A binder for this NAD(P)-dependent oxidoreductase faced a site built mostly from loops. Glycines and prolines offered little side-chain surface to grip, while aromatic rings and charged groups lay scattered among exposed backbone atoms. The chemical problem was to cover greasy surface without stranding polar groups away from water, using a helical minibinder of 68 residues.

Target sequence: MKVLVLGATGNIGGHILAEALTRGHELTVLIREASKAETLPSGVKAVVGDIDTLDANGDLLSQQDVVIAAVRPPQGQETLLVEMTDKLLKVTDKHKVRLVLSGGAGGLLSPKADQRRLIDDPDYVGPGWKEIAIACAEQLTHCQDSGFSHWTYLAPAAFIGGTEKLGQFRIGTDTLVTDEKGQSKISLPDLATALIDEVEVPQFNGACFTVAY

Starting binder: SRRERLRREFREAIERVRDRYGDEEREVAEAMFDQVLETQGEDAAEELLAIFEENGGDIQALYDTVVY

All structures and binding outcomes here were predicted from models of the complex, and none was measured. Each variant was built from the template, the best design up to that point, and compared with it.

## Variant 1: A44S and E47Y

Both substitutions lay in binder helix 3. A44 rested against target F159, while E47 touched target G161, hydrogen-bonded to the G162 backbone and formed a salt bridge with K185.

Predicted binding was stronger, and this variant became the template. S44 kept the contact with target F159 and added a hydrogen bond to K185. Y47 gave up the salt bridge but retained the backbone bond and spread across target F159, G161 and G162. Covering this patch may have been worth more than an exposed ion pair, although either substitution could have supplied the gain.

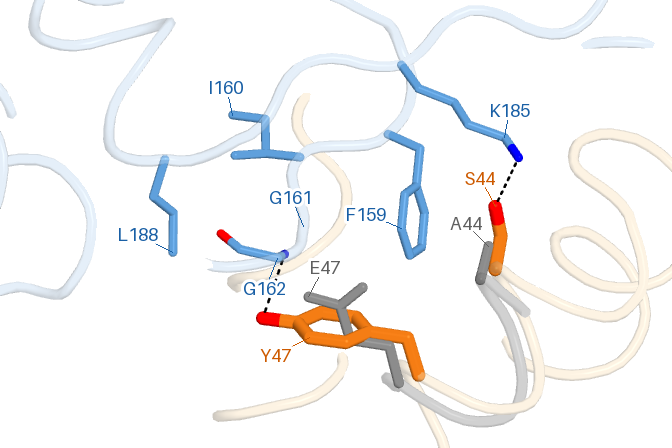
A44S and E47Y near target F159, G161, G162 and K185, with old side chains in gray, new ones in orange and target residues in blue. Throughout, dashed lines are the polar contacts of just the one model drawn; a bond that most other predictions lack is treated as absent in the text.

## Variant 2: T39R

T39, in binder helix 2, only grazed target D123, G182 and Q183.

Predicted binding was unchanged, so the template stayed. R39 formed a salt bridge with target D123, hydrogen-bonded to its backbone and touched Y124. The cost of desolvating and ordering a flexible, charged side chain may have cancelled the benefit.

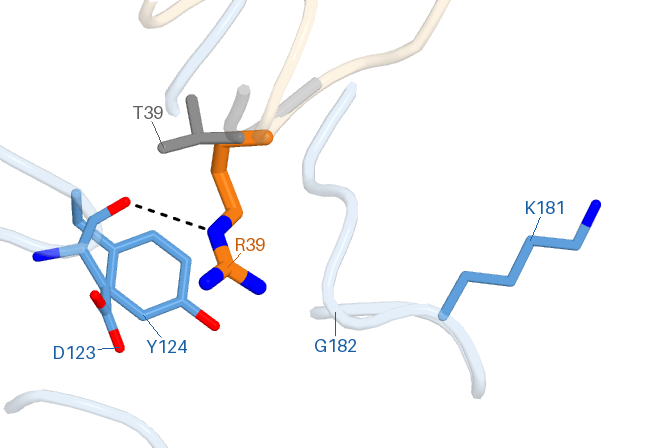
T39R beside target D123, Y124 and G182.

## Variant 3: M32E and F33Y

In binder helix 2, M32 lay against target G128 and W129, whereas F33 made no consistent contact with the target.

The pair was predicted to impair binding and was dropped. E32 still reached target W129 but not G128, and Y33 remained out of contact. Elsewhere, binder Y63 lost its hydrogen bond to target E78. A carboxylate was plausibly a poorer neighbor for tryptophan than methionine's thioether, but an indirect effect of F33Y could not be excluded.

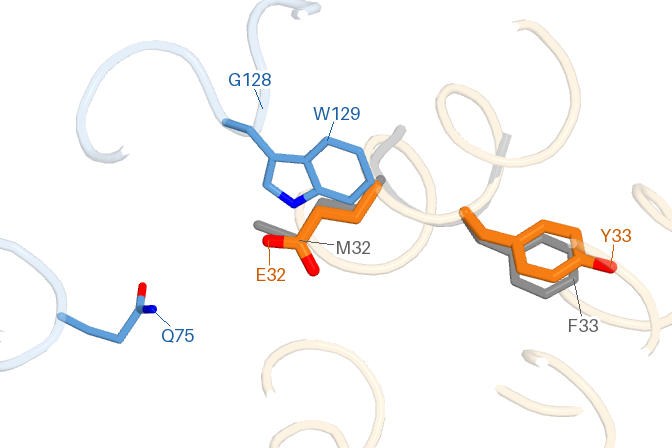
M32E and F33Y with target Q75, G128 and W129.

## Variant 4: Q40D, Y63T and Y68M

Binder Q40, in helix 2, touched target F159 and Q183 and hydrogen-bonded with S184 and K185. Y63, in helix 4, contacted target R72, Q75, E78 and I132. The terminal Y68 nestled among target L118, Y124, V125, W129, A133 and A158, with hydrogen bonds to the target backbone.

Predicted binding was much weaker, and the template was retained. The model could not place this binder reliably, so no new contacts could be read. Three well-connected residues had changed together, and the loss could not be assigned to one.

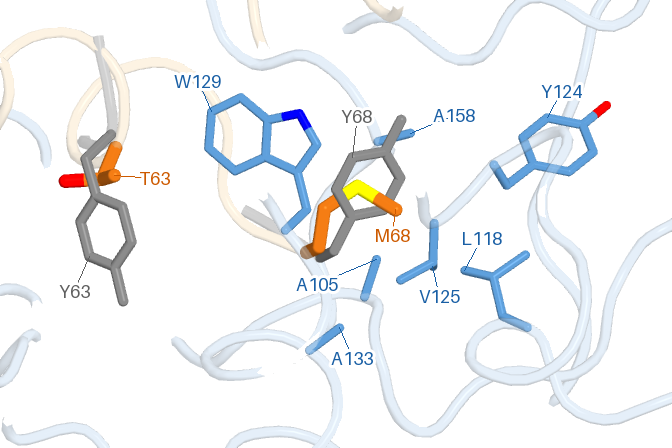
Y63T and Y68M, shown with target L118, Y124, V125, W129 and A133.

## Variant 5: A31E, Q35H and Y47I

In binder helix 2, A31 had no regular partner, while Q35 touched target W129 and hydrogen-bonded to the backbones of Y124 and G126. Binder Y47 covered target F159, G161 and G162.

Predicted affinity rose, and all three substitutions were carried forward. E31 merely brushed target W129. H35 kept the bond to the target Y124 backbone and lay against both Y124 and W129. I47 covered the same residues as the tyrosine without its hydrogen bond, and binder L48 now met target F159. Histidine's ring may have suited its aromatic neighbors, and position 47 apparently needed nonpolar surface more than a polar group, but the contributions were not separated.

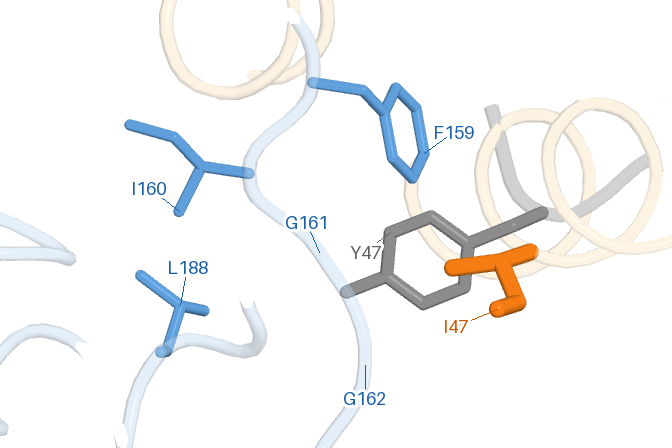
Y47I beside target F159, G161 and G162.

## Variant 6: V36I and T39R

Both positions were in binder helix 2, where V36 leaned on target F159 and T39 sat at the fringe of D123, G182 and Q183.

Predicted affinity held about level, and neither substitution was kept. I36 reached target W129 as well as F159, and R39 again paired with D123. Binder V28 and Y68 lost contact with target G128 and L118, respectively, so the gains may have been offset.

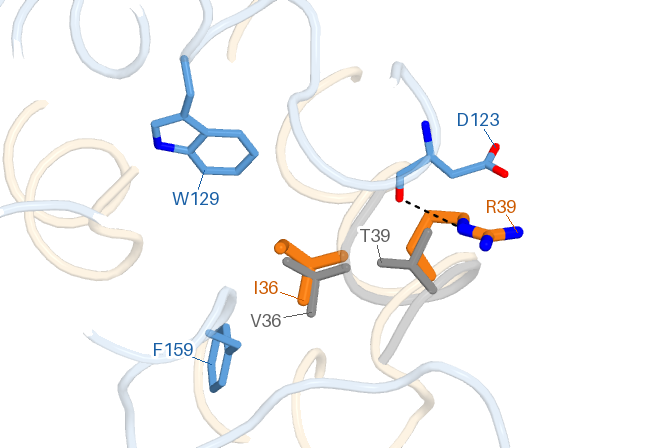
V36I and T39R with target D123, W129 and F159.

## Variant 7: E25Q and T65Q

E25, in binder helix 2, had no lasting target contact. T65, in helix 4, touched target F159 and made a backbone-to-backbone hydrogen bond with I160.

Predicted binding was essentially unchanged, leaving the template in place. Q25 just reached target Q75. Q65 lost the F159 contact but preserved the bond to target I160, which required no particular side chain and may explain the tolerance on this template.

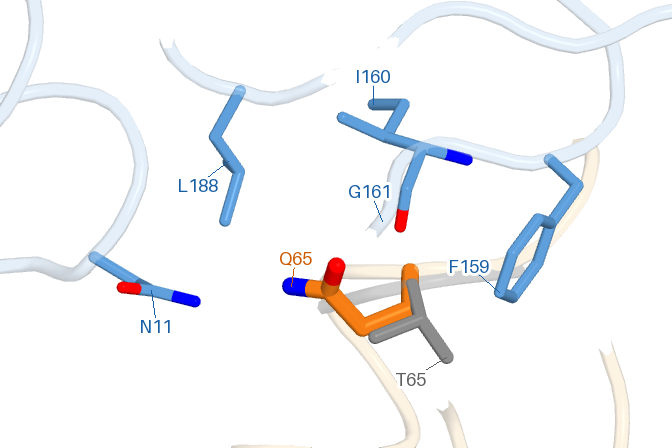
T65Q near target F159, I160 and G161.

## Variant 8: D34E, T39R and T65Q

D34, in binder helix 2, did not engage the target. T39 still skirted target D123, and T65 contacted F159 and the I160 backbone.

Predicted binding was neither improved nor reduced, and the variant was set aside. E34 found no partner, R39 formed its salt bridge with target D123, and Q65 held only the backbone bond. Binder H35 gained a hydrogen bond to the target D123 backbone while binder V67 lost contact with target P156 and I160, suggesting a trade with no net benefit.

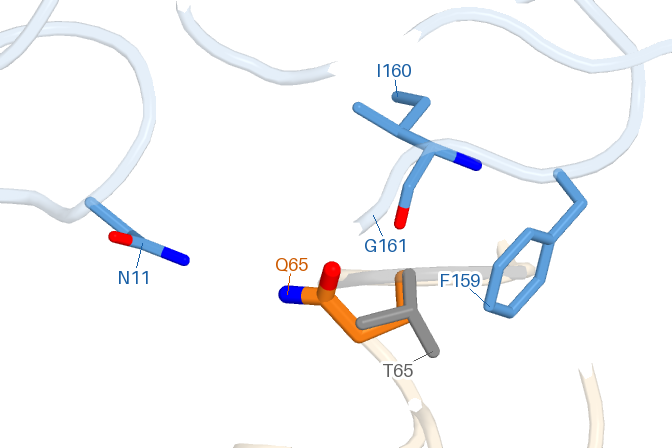
T65Q with target N11, F159 and I160.

## Variant 9: L48A

L48, in binder helix 3, lay against target F159.

This lone substitution was predicted to improve binding and entered the template. A48 still touched target F159, and binder Y68 gained backbone-to-backbone hydrogen bonds with target A105 and G106. Leucine may have crowded the ring, with a methyl group letting the binder settle more favorably.

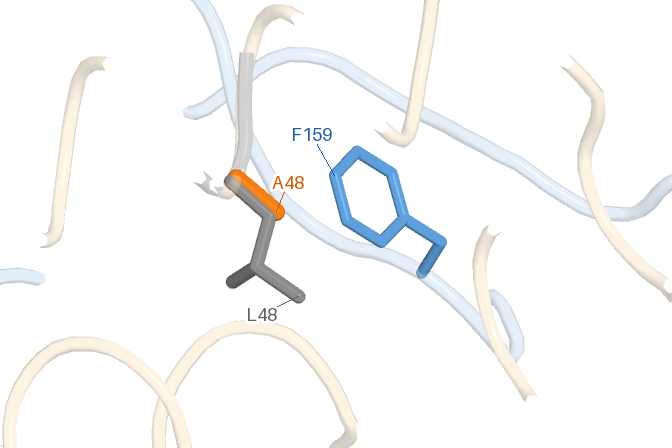
L48A beside target F159.

## Variant 10: G41L and Y68W

G41, in the binder loop after helix 2, lightly touched target Q183. Y68 remained in its aromatic and aliphatic surroundings, including target Y124 and W129, and bonded to the Y124, A105 and G106 backbones.

Predicted affinity fell sharply, and the variant was discarded. L41 lay against target Q183. W68 shifted to target R72, W129, I132 and A133, losing the bonds to Y124 and G106. The larger ring may not have fitted the tyrosine's space, or replacing glycine may have strained the binder's loop.

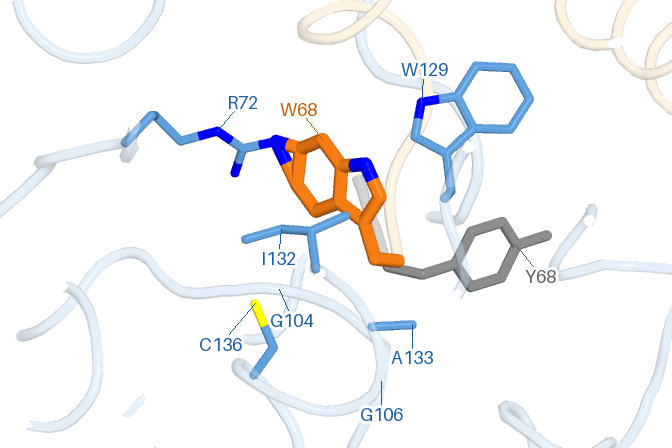
Y68W among target R72, W129, I132 and A133.

## Variant 11: Q40Y, D64R and Y68E

Binder Q40 touched target F159 and Q183 and bonded to the S184 backbone. D64, in helix 4, formed a salt bridge with target R72, and Y68 held the contacts just described.

Predicted binding was greatly reduced, so the template stood. No trustworthy arrangement of the complex emerged. R64 would have faced the like charge of target R72, and E68 would have brought a charge into largely nonpolar surroundings. Both were plausible penalties, but neither was separated from Q40Y.

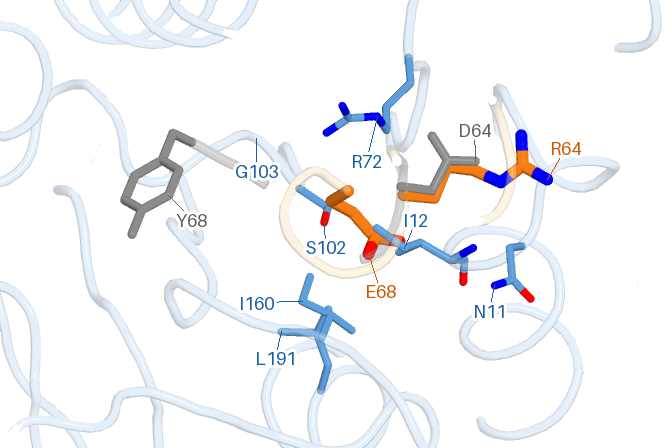
D64R and Y68E laid onto the template's pose, near target N11, R72, G103 and I160.

## Variant 12: V36I and Y63L

Binder V36 rested on target F159, and Y63 by now touched only target Q75.

Predicted binding was improved, making this the new template. I36 stayed against target F159, while L63 had no persistent target contact. The contacts did not explain the gain. V36I had appeared in an earlier neutral pair, which hinted at Y63L, but the template had since changed.

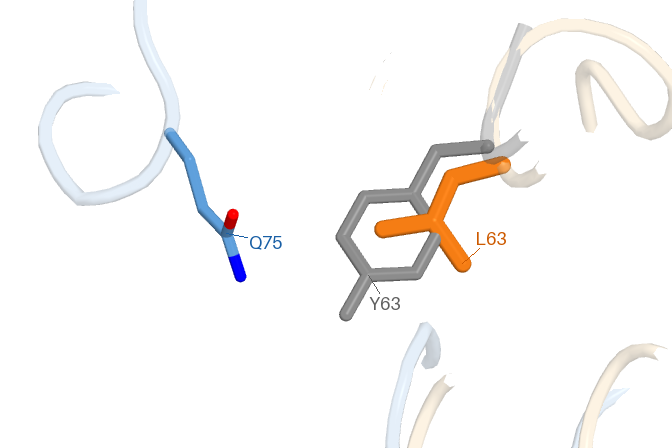
Y63L near target Q75.

## Variant 13: T39R and T65Q

Binder T39 remained marginal to target D123, G182 and Q183, while T65 touched F159 and bonded to the I160 backbone.

Predicted binding was far weaker, and the pair was rejected. R39 made its usual salt bridge with target D123, and Q65 kept both of threonine's contacts, so the contacts offered no explanation. Both substitutions had been tolerated together in variant 8, a warning that tolerance need not transfer between templates.

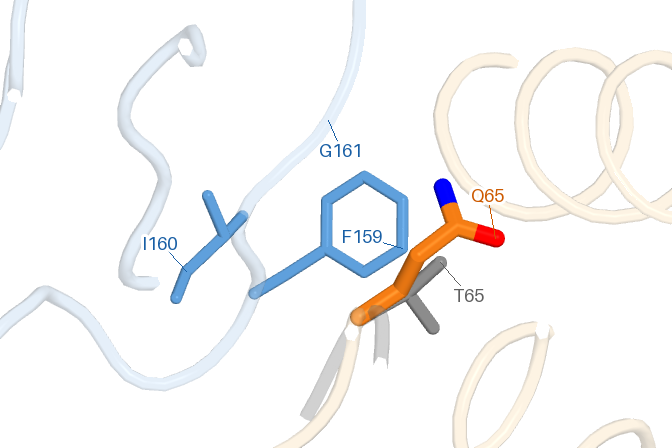
T65Q beside target F159, I160 and G161.

## Variant 14: T39R and Y68S

Binder T39 again lay at the edge of target D123. Y68 touched target V125, W129 and A133 and made backbone bonds with A105 and G106.

Predicted affinity rose, and both substitutions joined the template. R39 paired with target D123. S68 occupied a different spot, touching target P156 and hydrogen-bonding to the G103 backbone and, through its own backbone, to R72. Binder L63 and V66 now met target W129, and binder H35 exchanged its bond to the target Y124 backbone for one to P122.

A small polar terminus may have permitted a rearrangement that methionine, tryptophan or glutamate would not. T39R had brought no predicted gain before, which pointed toward Y68S, though serine was never tried alone.

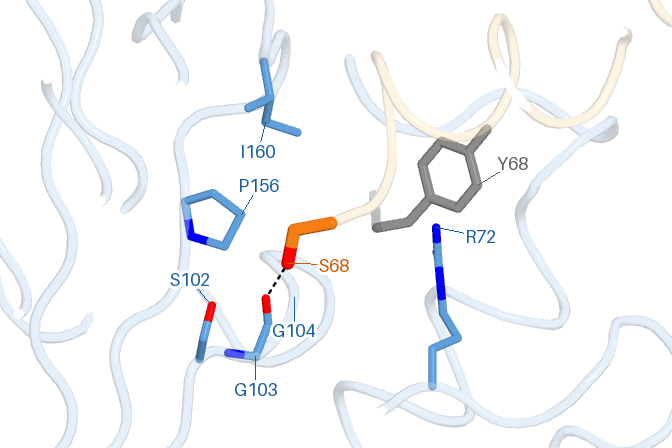
Y68S, with the old binder laid onto the new pose, near target R72, G103, G104 and P156.

## Variant 15: T65A and V67A

Binder T65 touched target F159 and bonded to the I160 backbone. V67, in the binder's tail, now sat among target R72, W129 and I132.

The substitutions were predicted to impair binding and were not kept. A65 preserved threonine's contacts, but A67 reached only target W129, and binder D64 lost its salt bridge to target R72. Valine's branches probably filled space that alanine left empty, although T65A may have contributed.

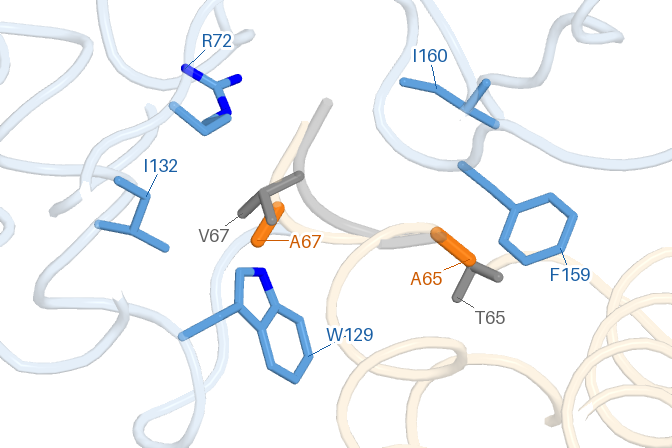
T65A and V67A with target R72, W129, I132, F159 and I160.

## The resulting design

Variant 14 was the best overall, with a confidently modeled interface and predicted binding far stronger than at the start. It carried A31E, Q35H, V36I, T39R, A44S, E47I, L48A, Y63L and Y68S.

Final binder: SRRERLRREFREAIERVRDRYGDEEREVAEEMFDHILERQGEDSAEIALAIFEENGGDIQALLDTVVS

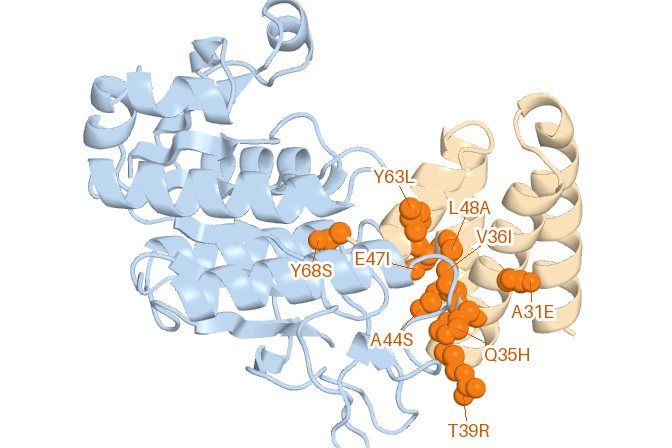
The whole final complex, with the target in pale blue, the binder in pale orange and side chains that differ from the start as orange spheres.

## What this target wanted

The predictions favored close, mostly nonpolar coverage of two target rings. Around F159, the binder used isoleucines at 36 and 47, small residues at 44 and 48, and Q40 and T65, which also bonded to the target backbone. Around W129, it used M32, H35, L63, V66 and V67. Alanine over leucine at 48 was the only preference isolated by a single substitution.

At the polar margins, the predictions favored an acidic binder residue at 64 facing target R72 and a small hydrogen-bonding residue at 68 near target G103. The salt bridge from binder R39 to target D123 brought no predicted benefit by itself.

Judged from combined substitutions, the choices to avoid were glutamate at binder position 32, arginine at 64, alanine at 67, and methionine, tryptophan or glutamate at 68. Replacing binder Q40 or G41, or putting glutamine at 65, also carried risk in the predictions.